Nanobody variants against an HxlR-type helix-turn-helix protein

The target is an HTH hxlR-type domain-containing protein from Pseudomonadota, and the binder is a 115-residue nanobody.

Target sequence: MKEPPYITPELHDAMRGVMVYVGGKIDSSKCPVRDVMDHIGDKWSSLLMVALGTRPHRFGELKRAVPDISQRMLTQTLRDLQADGLVSRHVFPTVPPSVEYRLTPMGESMMPPLMELMKWAAENHARIRQARLDFAESAAA

Starting nanobody: QLQLVESGGGLVQAGGSMRLSCAASRNLDIILVGWHRQAPGKQRELVAKIVLKKPDYADSVKGRFTISRDNTKNTVYLQMNSLKVEDTAVYYCAATVLFPWKTYWGQGTQVTVSS

Predicted starting complex, target first:
Amino acid sequence: MKEPPYITPELHDAMRGVMVYVGGKIDSSKCPVRDVMDHIGDKWSSLLMVALGTRPHRFGELKRAVPDISQRMLTQTLRDLQADGLVSRHVFPTVPPSVEYRLTPMGESMMPPLMELMKWAAENHARIRQARLDFAESAAA
Amino acid sequence: QLQLVESGGGLVQAGGSMRLSCAASRNLDIILVGWHRQAPGKQRELVAKIVLKKPDYADSVKGRFTISRDNTKNTVYLQMNSLKVEDTAVYYCAATVLFPWKTYWGQGTQVTVSS
Repeated sequence: MKEPPYITPELHDAMRGVMVYVGGKIDSSKCPVRDVMDHIGDKWSSLLMVALGTRPHRFGELKRAVPDISQRMLTQTLRDLQADGLVSRHVFPTVPPSVEYRLTPMGESMMPPLMELMKWAAENHARIRQARLDFAESAAA
Repeated sequence: QLQLVESGGGLVQAGGSMRLSCAASRNLDIILVGWHRQAPGKQRELVAKIVLKKPDYADSVKGRFTISRDNTKNTVYLQMNSLKVEDTAVYYCAATVLFPWKTYWGQGTQVTVSS
């Protein structure tokens, strides 16, 4: 069976080089794709990175850009993104100190693929919602 | 709701220059902004866009048009140089906001390039 067109030779080689079978299972702890996706795959990380992709933001600006995130979750997600090297926190010497969040160069490099995924999600949202309804009706019957 | 108001269109001779402006009514996190055009009898086509911070252009306008954005004024510009008769169209500003991920369109501004 031929590879699907979205599996490039480069992606195929990357996936082969890091996949290790142990008892018929892939050891996901050594898979770079799995490791990265576990960190950036939550909905808040993606939305915050897209907002930061437009310009630097202060905390309150991010809260307004993603209004359904709680302050606790915003704080935690920004820490996680900083820990992964995708976001940086900058303190300016004002009174009181003013703080901005920015994408790092690595964070910037993730924006093109992330925007394509977000576009796909927006384009397919109605179809996914209909599929959920269809599944729920079938299960209830 | 976001309102987009285009301005700067009009009549210009071929080889001339014109700058279009698109003012957004609110300070929203606009993630994609662009200019589209529709010539009579043709489908609306993308002319230039900024995805986050990166501009991109249709092949027919590369080197002649420049899209730019001023976040302090919530305004997007399209600088059009070396205009050709085939650039004649109604030009529309479009902006996609992050939340709730919706695209808004302006009313359009007519650009007419005379030979």

Numbering runs sequentially along each chain, without an antibody scheme. The target's site is largely helical. It offers nonpolar surface at Leu47, Val50, Ala51, Met111, Met115, Met118 and Ala122, along with Gly53, Thr54 and the charged Glu108 and Lys119. Its loops add Arg55, His57 and the stretch from Ala65 to Asp68.

Each step edits the template, meaning the best design so far. All structures are predicted, and each effect comes from comparing computed interfaces rather than from measurement.

1. Q: Claim: the variant with Asp29→His and Trp101→Ile is predicted to bind better than the template. Agree or disagree? A: Disagree; it is predicted to bind worse. In CDR1, Asp29 forms a salt bridge with target Arg55 and a hydrogen bond with target His57, while Trp101 in CDR3 rests on target Met118 and Ala122. The variant cannot be placed reliably on the target. Losing the charge, the large ring or both could be responsible, and the starting design stays the template.

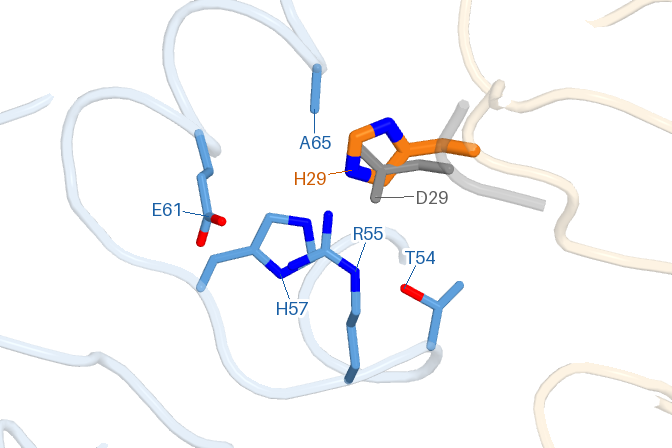
Asp29→His near target Arg55, His57 and Ala65, with the old side chain in gray, the new one in orange and target residues in blue. Only one of the repeated predictions is pictured each time, with dashes for its possible hydrogen bonds; the discussion ignores those that don't recur across predictions.

2. Q: Is Phe99→Met predicted to be a gain-of-affinity edit? A: Yes, computed affinity improves. At this CDR3 position, phenylalanine touches target Pro67, whereas methionine keeps that contact and also reaches target Leu47. A flexible nonpolar chain probably follows this surface better than a rigid ring. Met99 enters the template.

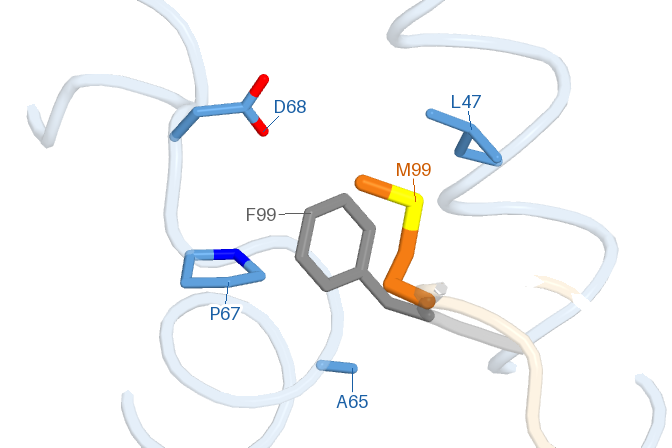
Phe99→Met with target Leu47, Ala65, Pro67 and Asp68.

3. Q: Say whether Trp101→Asn hurts or helps predicted binding. A: It hurts badly, and the edit is dropped. The CDR3 tryptophan covers Met118 and Ala122 on a target helix, and with asparagine no dependable complex emerges. A small polar amide is presumably a poor substitute for a broad ring on this nonpolar patch.

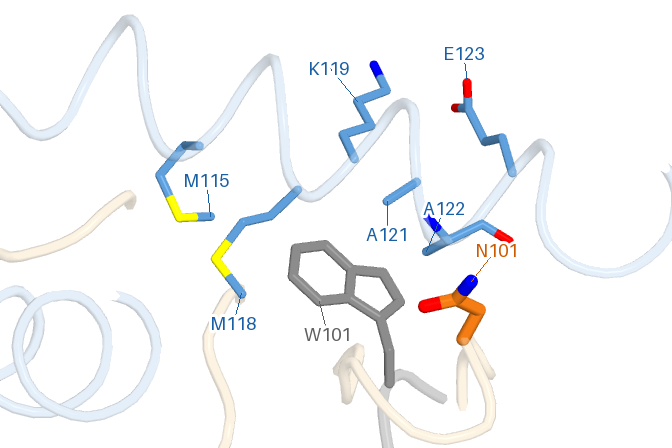
Trp101→Asn, laid onto the earlier design's pose, near target Met115, Met118, Lys119 and Ala122.

4. Q: Is modelled binding preserved with Ile30→Thr and Lys53→His? A: No, it is predicted to fall sharply, so neither edit is kept. Ile30 in CDR1 only grazes target Thr54. Lys53 in CDR2 lies against target Gly53 and Thr54 and forms a salt bridge with target Glu108. Histidine, shorter and mostly neutral, would struggle to keep that bridge, but the variant's placement is uncertain and either edit could be at fault.

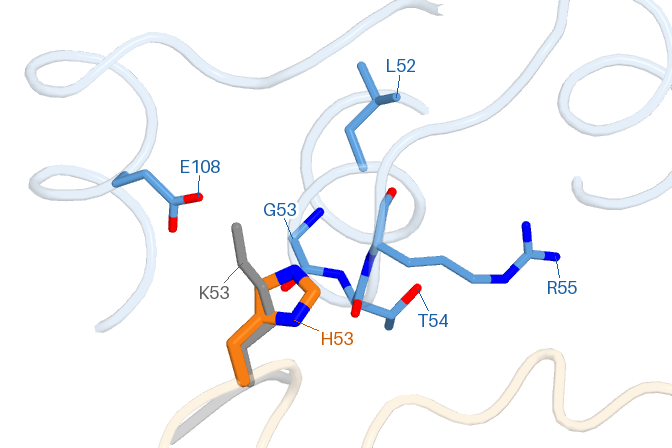
Lys53→His, laid onto the earlier design's pose, near target Gly53, Thr54 and Glu108.

5. Q: Would the variant with Leu52→Tyr and Trp101→Arg be expected to bind more weakly than the template, or more strongly? A: Far more weakly, by the prediction. Leu52 in CDR2 nestles among target Gly53, Thr54, Met111 and Met115, and the binder's Trp101 covers target Met118 and Ala122. The edits bring a bulky phenol and a positive charge to mostly nonpolar surfaces, and either may explain why no clear binding mode appears. The template stands.

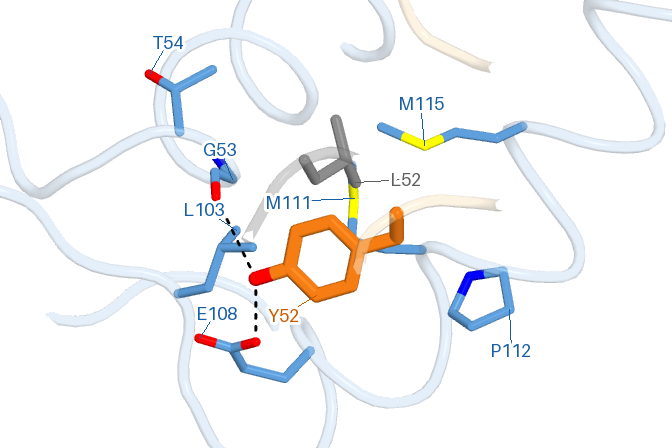
Leu52→Tyr with target Gly53, Thr54, Met111 and Met115.

6. Q: Claim: Leu52→Val gives a better predicted binder than the template. Agree or disagree? A: Disagree; it is predicted to bind far worse and is set aside. The variant has no trustworthy position on the target. Valine is still nonpolar, but it is shorter and branches beside the backbone, so it may fail to span from target Gly53 and Thr54 to Met111 and Met115 as leucine does.

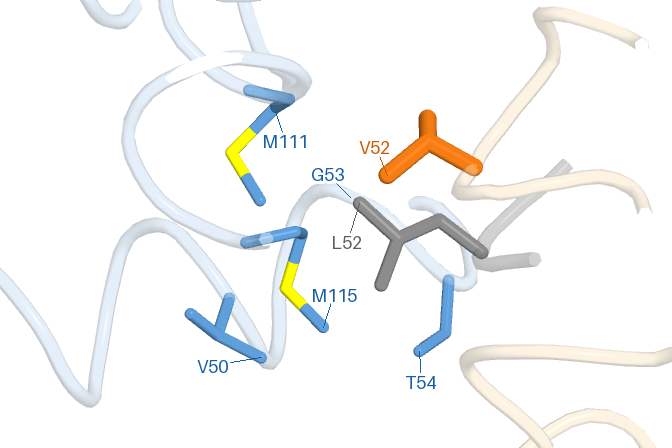
Leu52→Val with target Val50, Gly53, Thr54, Met111 and Met115.

7. Q: Does Ile30→Leu bring a gain in computed affinity? A: No, it greatly reduces predicted affinity, and Ile30 stays. This CDR1 residue merely brushes target Thr54, yet its isomer leaves the complex unresolved. The contacts do not explain this. Isoleucine's branching may help shape the loop that presents its neighbors.

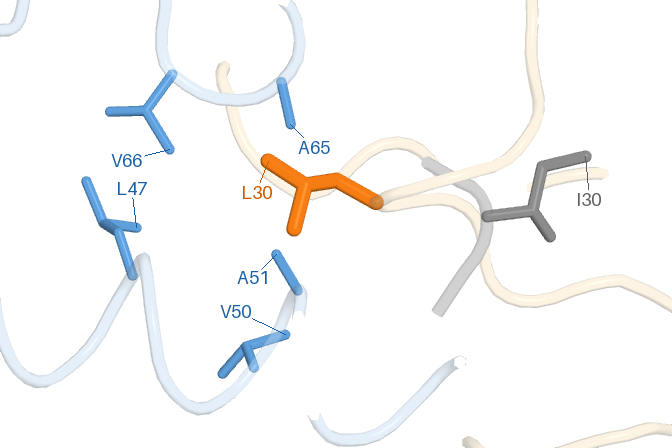
Ile30→Leu with target Leu47, Val50, Ala51, Ala65 and Val66.

8. Q: Say whether Lys53→Ser hurts or helps modelled binding. A: It hurts severely, so Lys53 remains. Serine has neither the charge to pair with target Glu108 nor lysine's long stem to lay along target Gly53 and Thr54, and the variant finds no convincing fit. This single edit suggests that the lysine matters in its own right, through charge, reach or both.

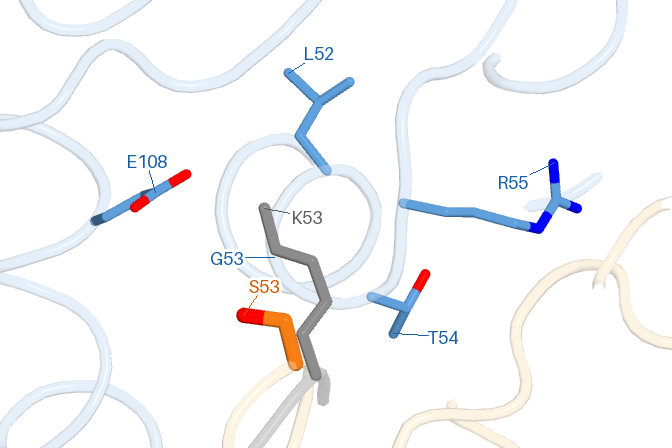
Lys53→Ser with target Gly53, Thr54, Arg55 and Glu108.

9. Q: Is predicted binding preserved in the Asp29→Tyr variant? A: No, it is reduced, and the template is unchanged. Tyrosine lies against target His57, Glu61, Arg64 and Ala65 and hydrogen-bonds to the backbone of Glu61, while binder Leu98 gains contact with target Ala65. However, the salt bridge to target Arg55 and the hydrogen bond to target His57 are gone. The added packing apparently cannot make up for them.

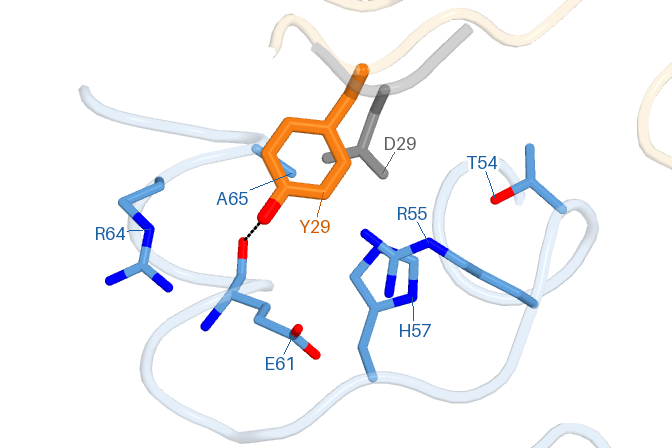
Asp29→Tyr with target Arg55, His57, Glu61, Arg64 and Ala65.

10. Q: Would the Leu32→Glu variant be expected to bind more weakly than the template, or more strongly? A: More strongly, according to the prediction. Leu32 in CDR1 has no lasting contact with the target, whereas glutamate forms a salt bridge with target Lys119. Binder Lys49 also ends up near that lysine, but the new pairing seems to outweigh any repulsion. Glu32 joins Met99 in the template.

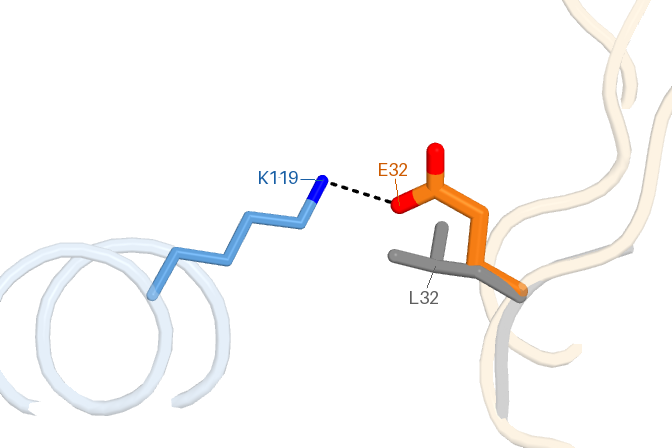
Leu32→Glu with target Lys119.

11. Q: Claim: with Asn27→Glu and Asp29→Glu, the nanobody is a better predicted binder than the template. Agree or disagree? A: Agree, it is predicted to bind better, and both CDR1 edits are carried forward. Glu29 keeps aspartate's links to target Arg55, His57 and Ala65, and adds packing on target Ala51 and a hydrogen bond to target Thr54. Position 27 gives up a faint touch on target Arg55. Elsewhere, binder Leu52, Leu98 and Trp101 gain contact with target Thr54, Ala65 and Val50, respectively. The longer acid at 29 is a plausible contributor, but neither edit is tested alone.

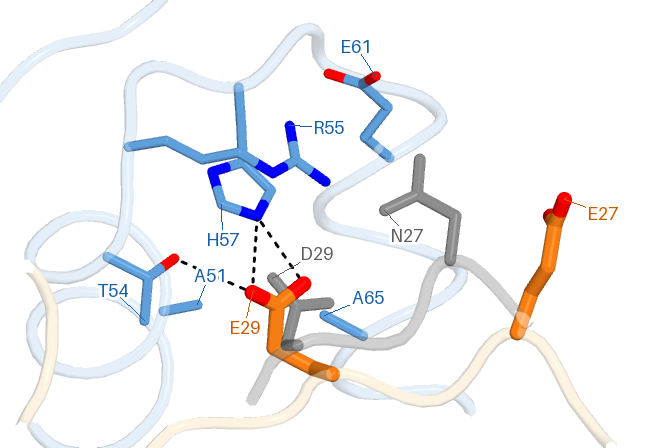
Asp29→Glu and Asn27→Glu with target Ala51, Thr54, Arg55, His57 and Ala65.

12. Q: Is Ile31→Met a gain-of-affinity edit in the prediction? A: No, computed affinity drops steeply, and Ile31 is retained. In CDR1, isoleucine sits on target Val50 and Thr54, while methionine touches target Val50 and Met115. Binder Glu29 loses its hydrogen bond to target Thr54, and binder Leu98 leaves target Leu47 and Ala65. Binder Glu27 gains a salt bridge with target Arg55 but nears the like-charged target Glu61. The longer side chain seems to disturb the surrounding fit.

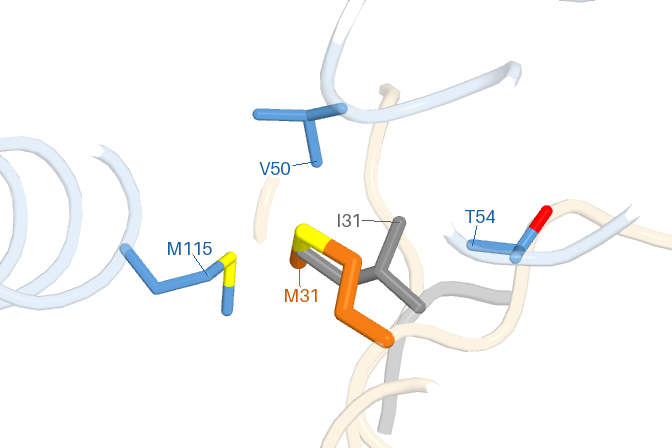
Ile31→Met with target Val50, Thr54 and Met115.

13. Q: Say whether Leu52→Phe together with Met99→Phe hurts or helps predicted binding. A: The pair hurts greatly and is discarded. Rigid rings replace the leucine beside target Met111 and Met115 and the methionine on target Leu47 and Pro67, and no reliable arrangement results. Step 2 favors methionine over phenylalanine at 99, but this step cannot divide the loss between the edits.

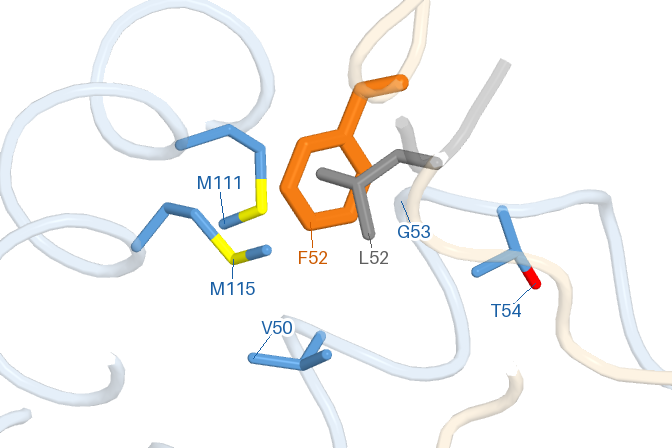
Leu52→Phe with target Val50, Gly53, Thr54, Met111 and Met115.

14. Q: Is computed binding preserved with Leu52→Val and Met99→Val? A: No, it is predicted to be far weaker, and the template holds. Val52 keeps target Gly53 and Met111 but loses Thr54 and Met115, while Val99 makes no stable contact. The nanobody shifts: its Glu29 trades packing on target Ala51 and Ala65 for Thr54, and its Leu98 leaves target Leu47. Binder Ile31 now meets target Met115, and binder Lys49 pairs with target Glu116, but these gains apparently cannot offset the shortened side chains.

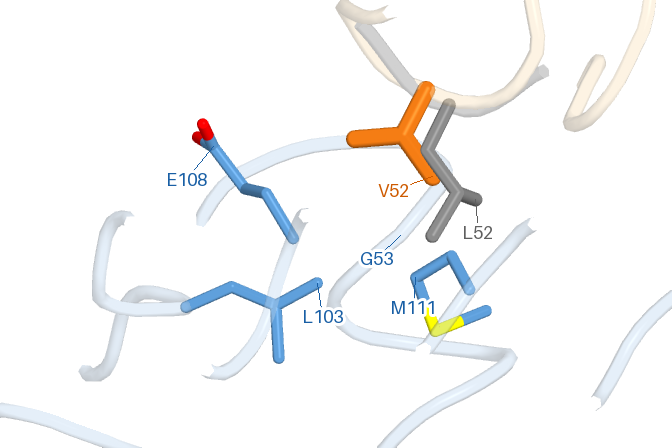
Leu52→Val, with the old binder laid onto the new pose, near target Gly53, Leu103, Glu108 and Met111.

15. Q: Would Met99→Gly make modelled binding weaker or stronger? A: Much weaker, most likely, so Met99 stays. Without a side chain, position 99 no longer holds target Leu47 and Pro67, and neighboring binder Leu98 loses target Leu47 and Ala65. Methionine may both supply packing and steady CDR3, which glycine could loosen.

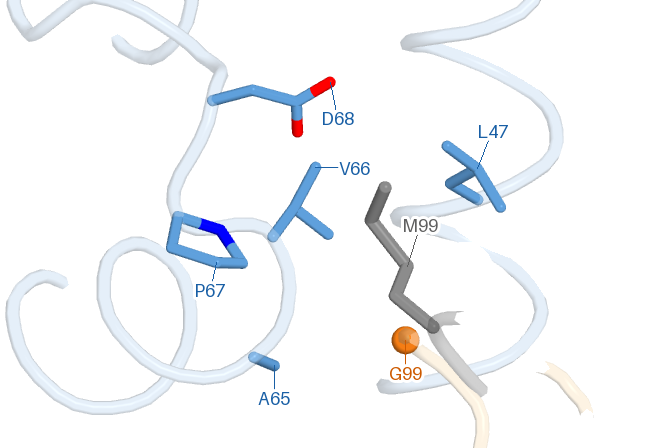
Met99→Gly with target Leu47, Ala65 and Pro67.

16. Q: Claim: the variant with Ile31→Asn and Leu98→Phe is expected to bind better than the template. Agree or disagree? A: Disagree; its predicted binding is far worse, and neither edit is adopted. Binder Ile31 contacts target Val50 and Thr54, and Leu98 in CDR3 fits against target Leu47, Val50, Ala51 and Ala65. The variant's geometry is too uncertain to interpret. Polarity at 31, bulk at 98 or both may spoil this nonpolar cluster.

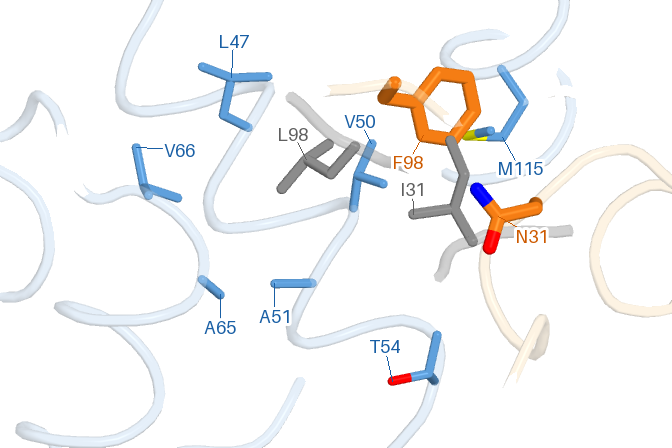
Leu98→Phe and Ile31→Asn with target Leu47, Val50, Ala51, Thr54 and Ala65.

17. Q: Does Leu52→Phe alone raise predicted affinity? A: No, it lowers it by a wide margin, and Leu52 remains. Leucine's fit against target Gly53, Thr54, Met111 and Met115 gives way to a poorly defined complex, even with binder Met99 in place. Since the smaller valine also fares badly, this spot appears to select for size and shape as well as nonpolar character.

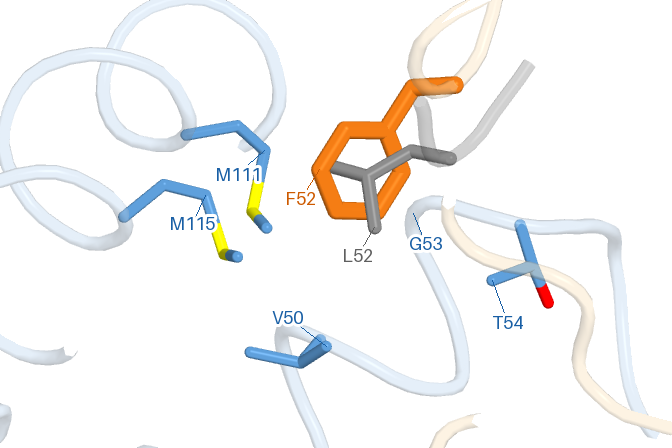
Leu52→Phe beside target Gly53, Thr54, Met111 and Met115.

The best design overall is the template from step 11, carrying Asn27→Glu, Asp29→Glu, Leu32→Glu and Phe99→Met. It is predicted to bind far better than the start, and its interface is modelled with confidence.

Final nanobody: QLQLVESGGGLVQAGGSMRLSCAASRELEIIEVGWHRQAPGKQRELVAKIVLKKPDYADSVKGRFTISRDNTKNTVYLQMNSLKVEDTAVYYCAATVLMPWKTYWGQGTQVTVSS

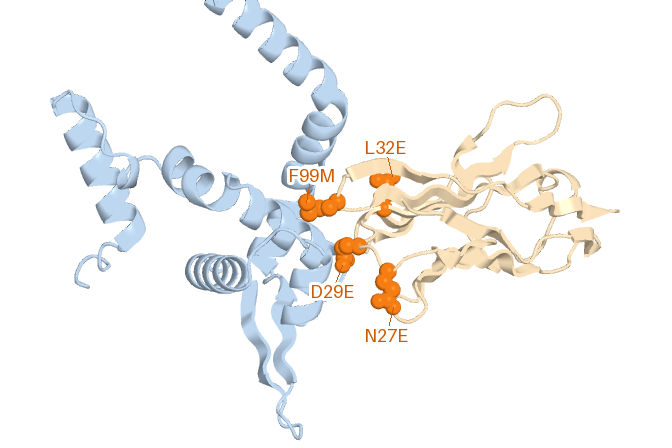
The whole final complex, with the target in pale blue, the binder in pale orange and side chains that differ from the start as orange spheres.

For this target, the predictions favor closely fitted nonpolar side chains from all the CDRs. Binder Leu52 spans target Gly53, Thr54, Met111 and Met115, while binder Ile31 and Leu98 gather around target Val50. A flexible methionine at 99 reaches target Leu47 and Pro67, and a broad tryptophan at 101 covers target Val50 and the helix face from Met115 to Ala122.

They also favor complementary charges around this packing: an acid at binder position 29 for target Arg55 and His57, glutamate at 32 for target Lys119, and lysine at 53 for target Glu108. The binder's framework Asn71 touches target Arg55 but is untested, and its Glu27 has no persistent contact.

The predictions argue against resizing binder Leu52, replacing Ile31 with methionine, trading the charges at 29 or 53 for neutral groups, stripping the side chain from 99, or putting a small polar residue at 101. They also favor leaving binder Ile30 alone, although it hardly meets the target.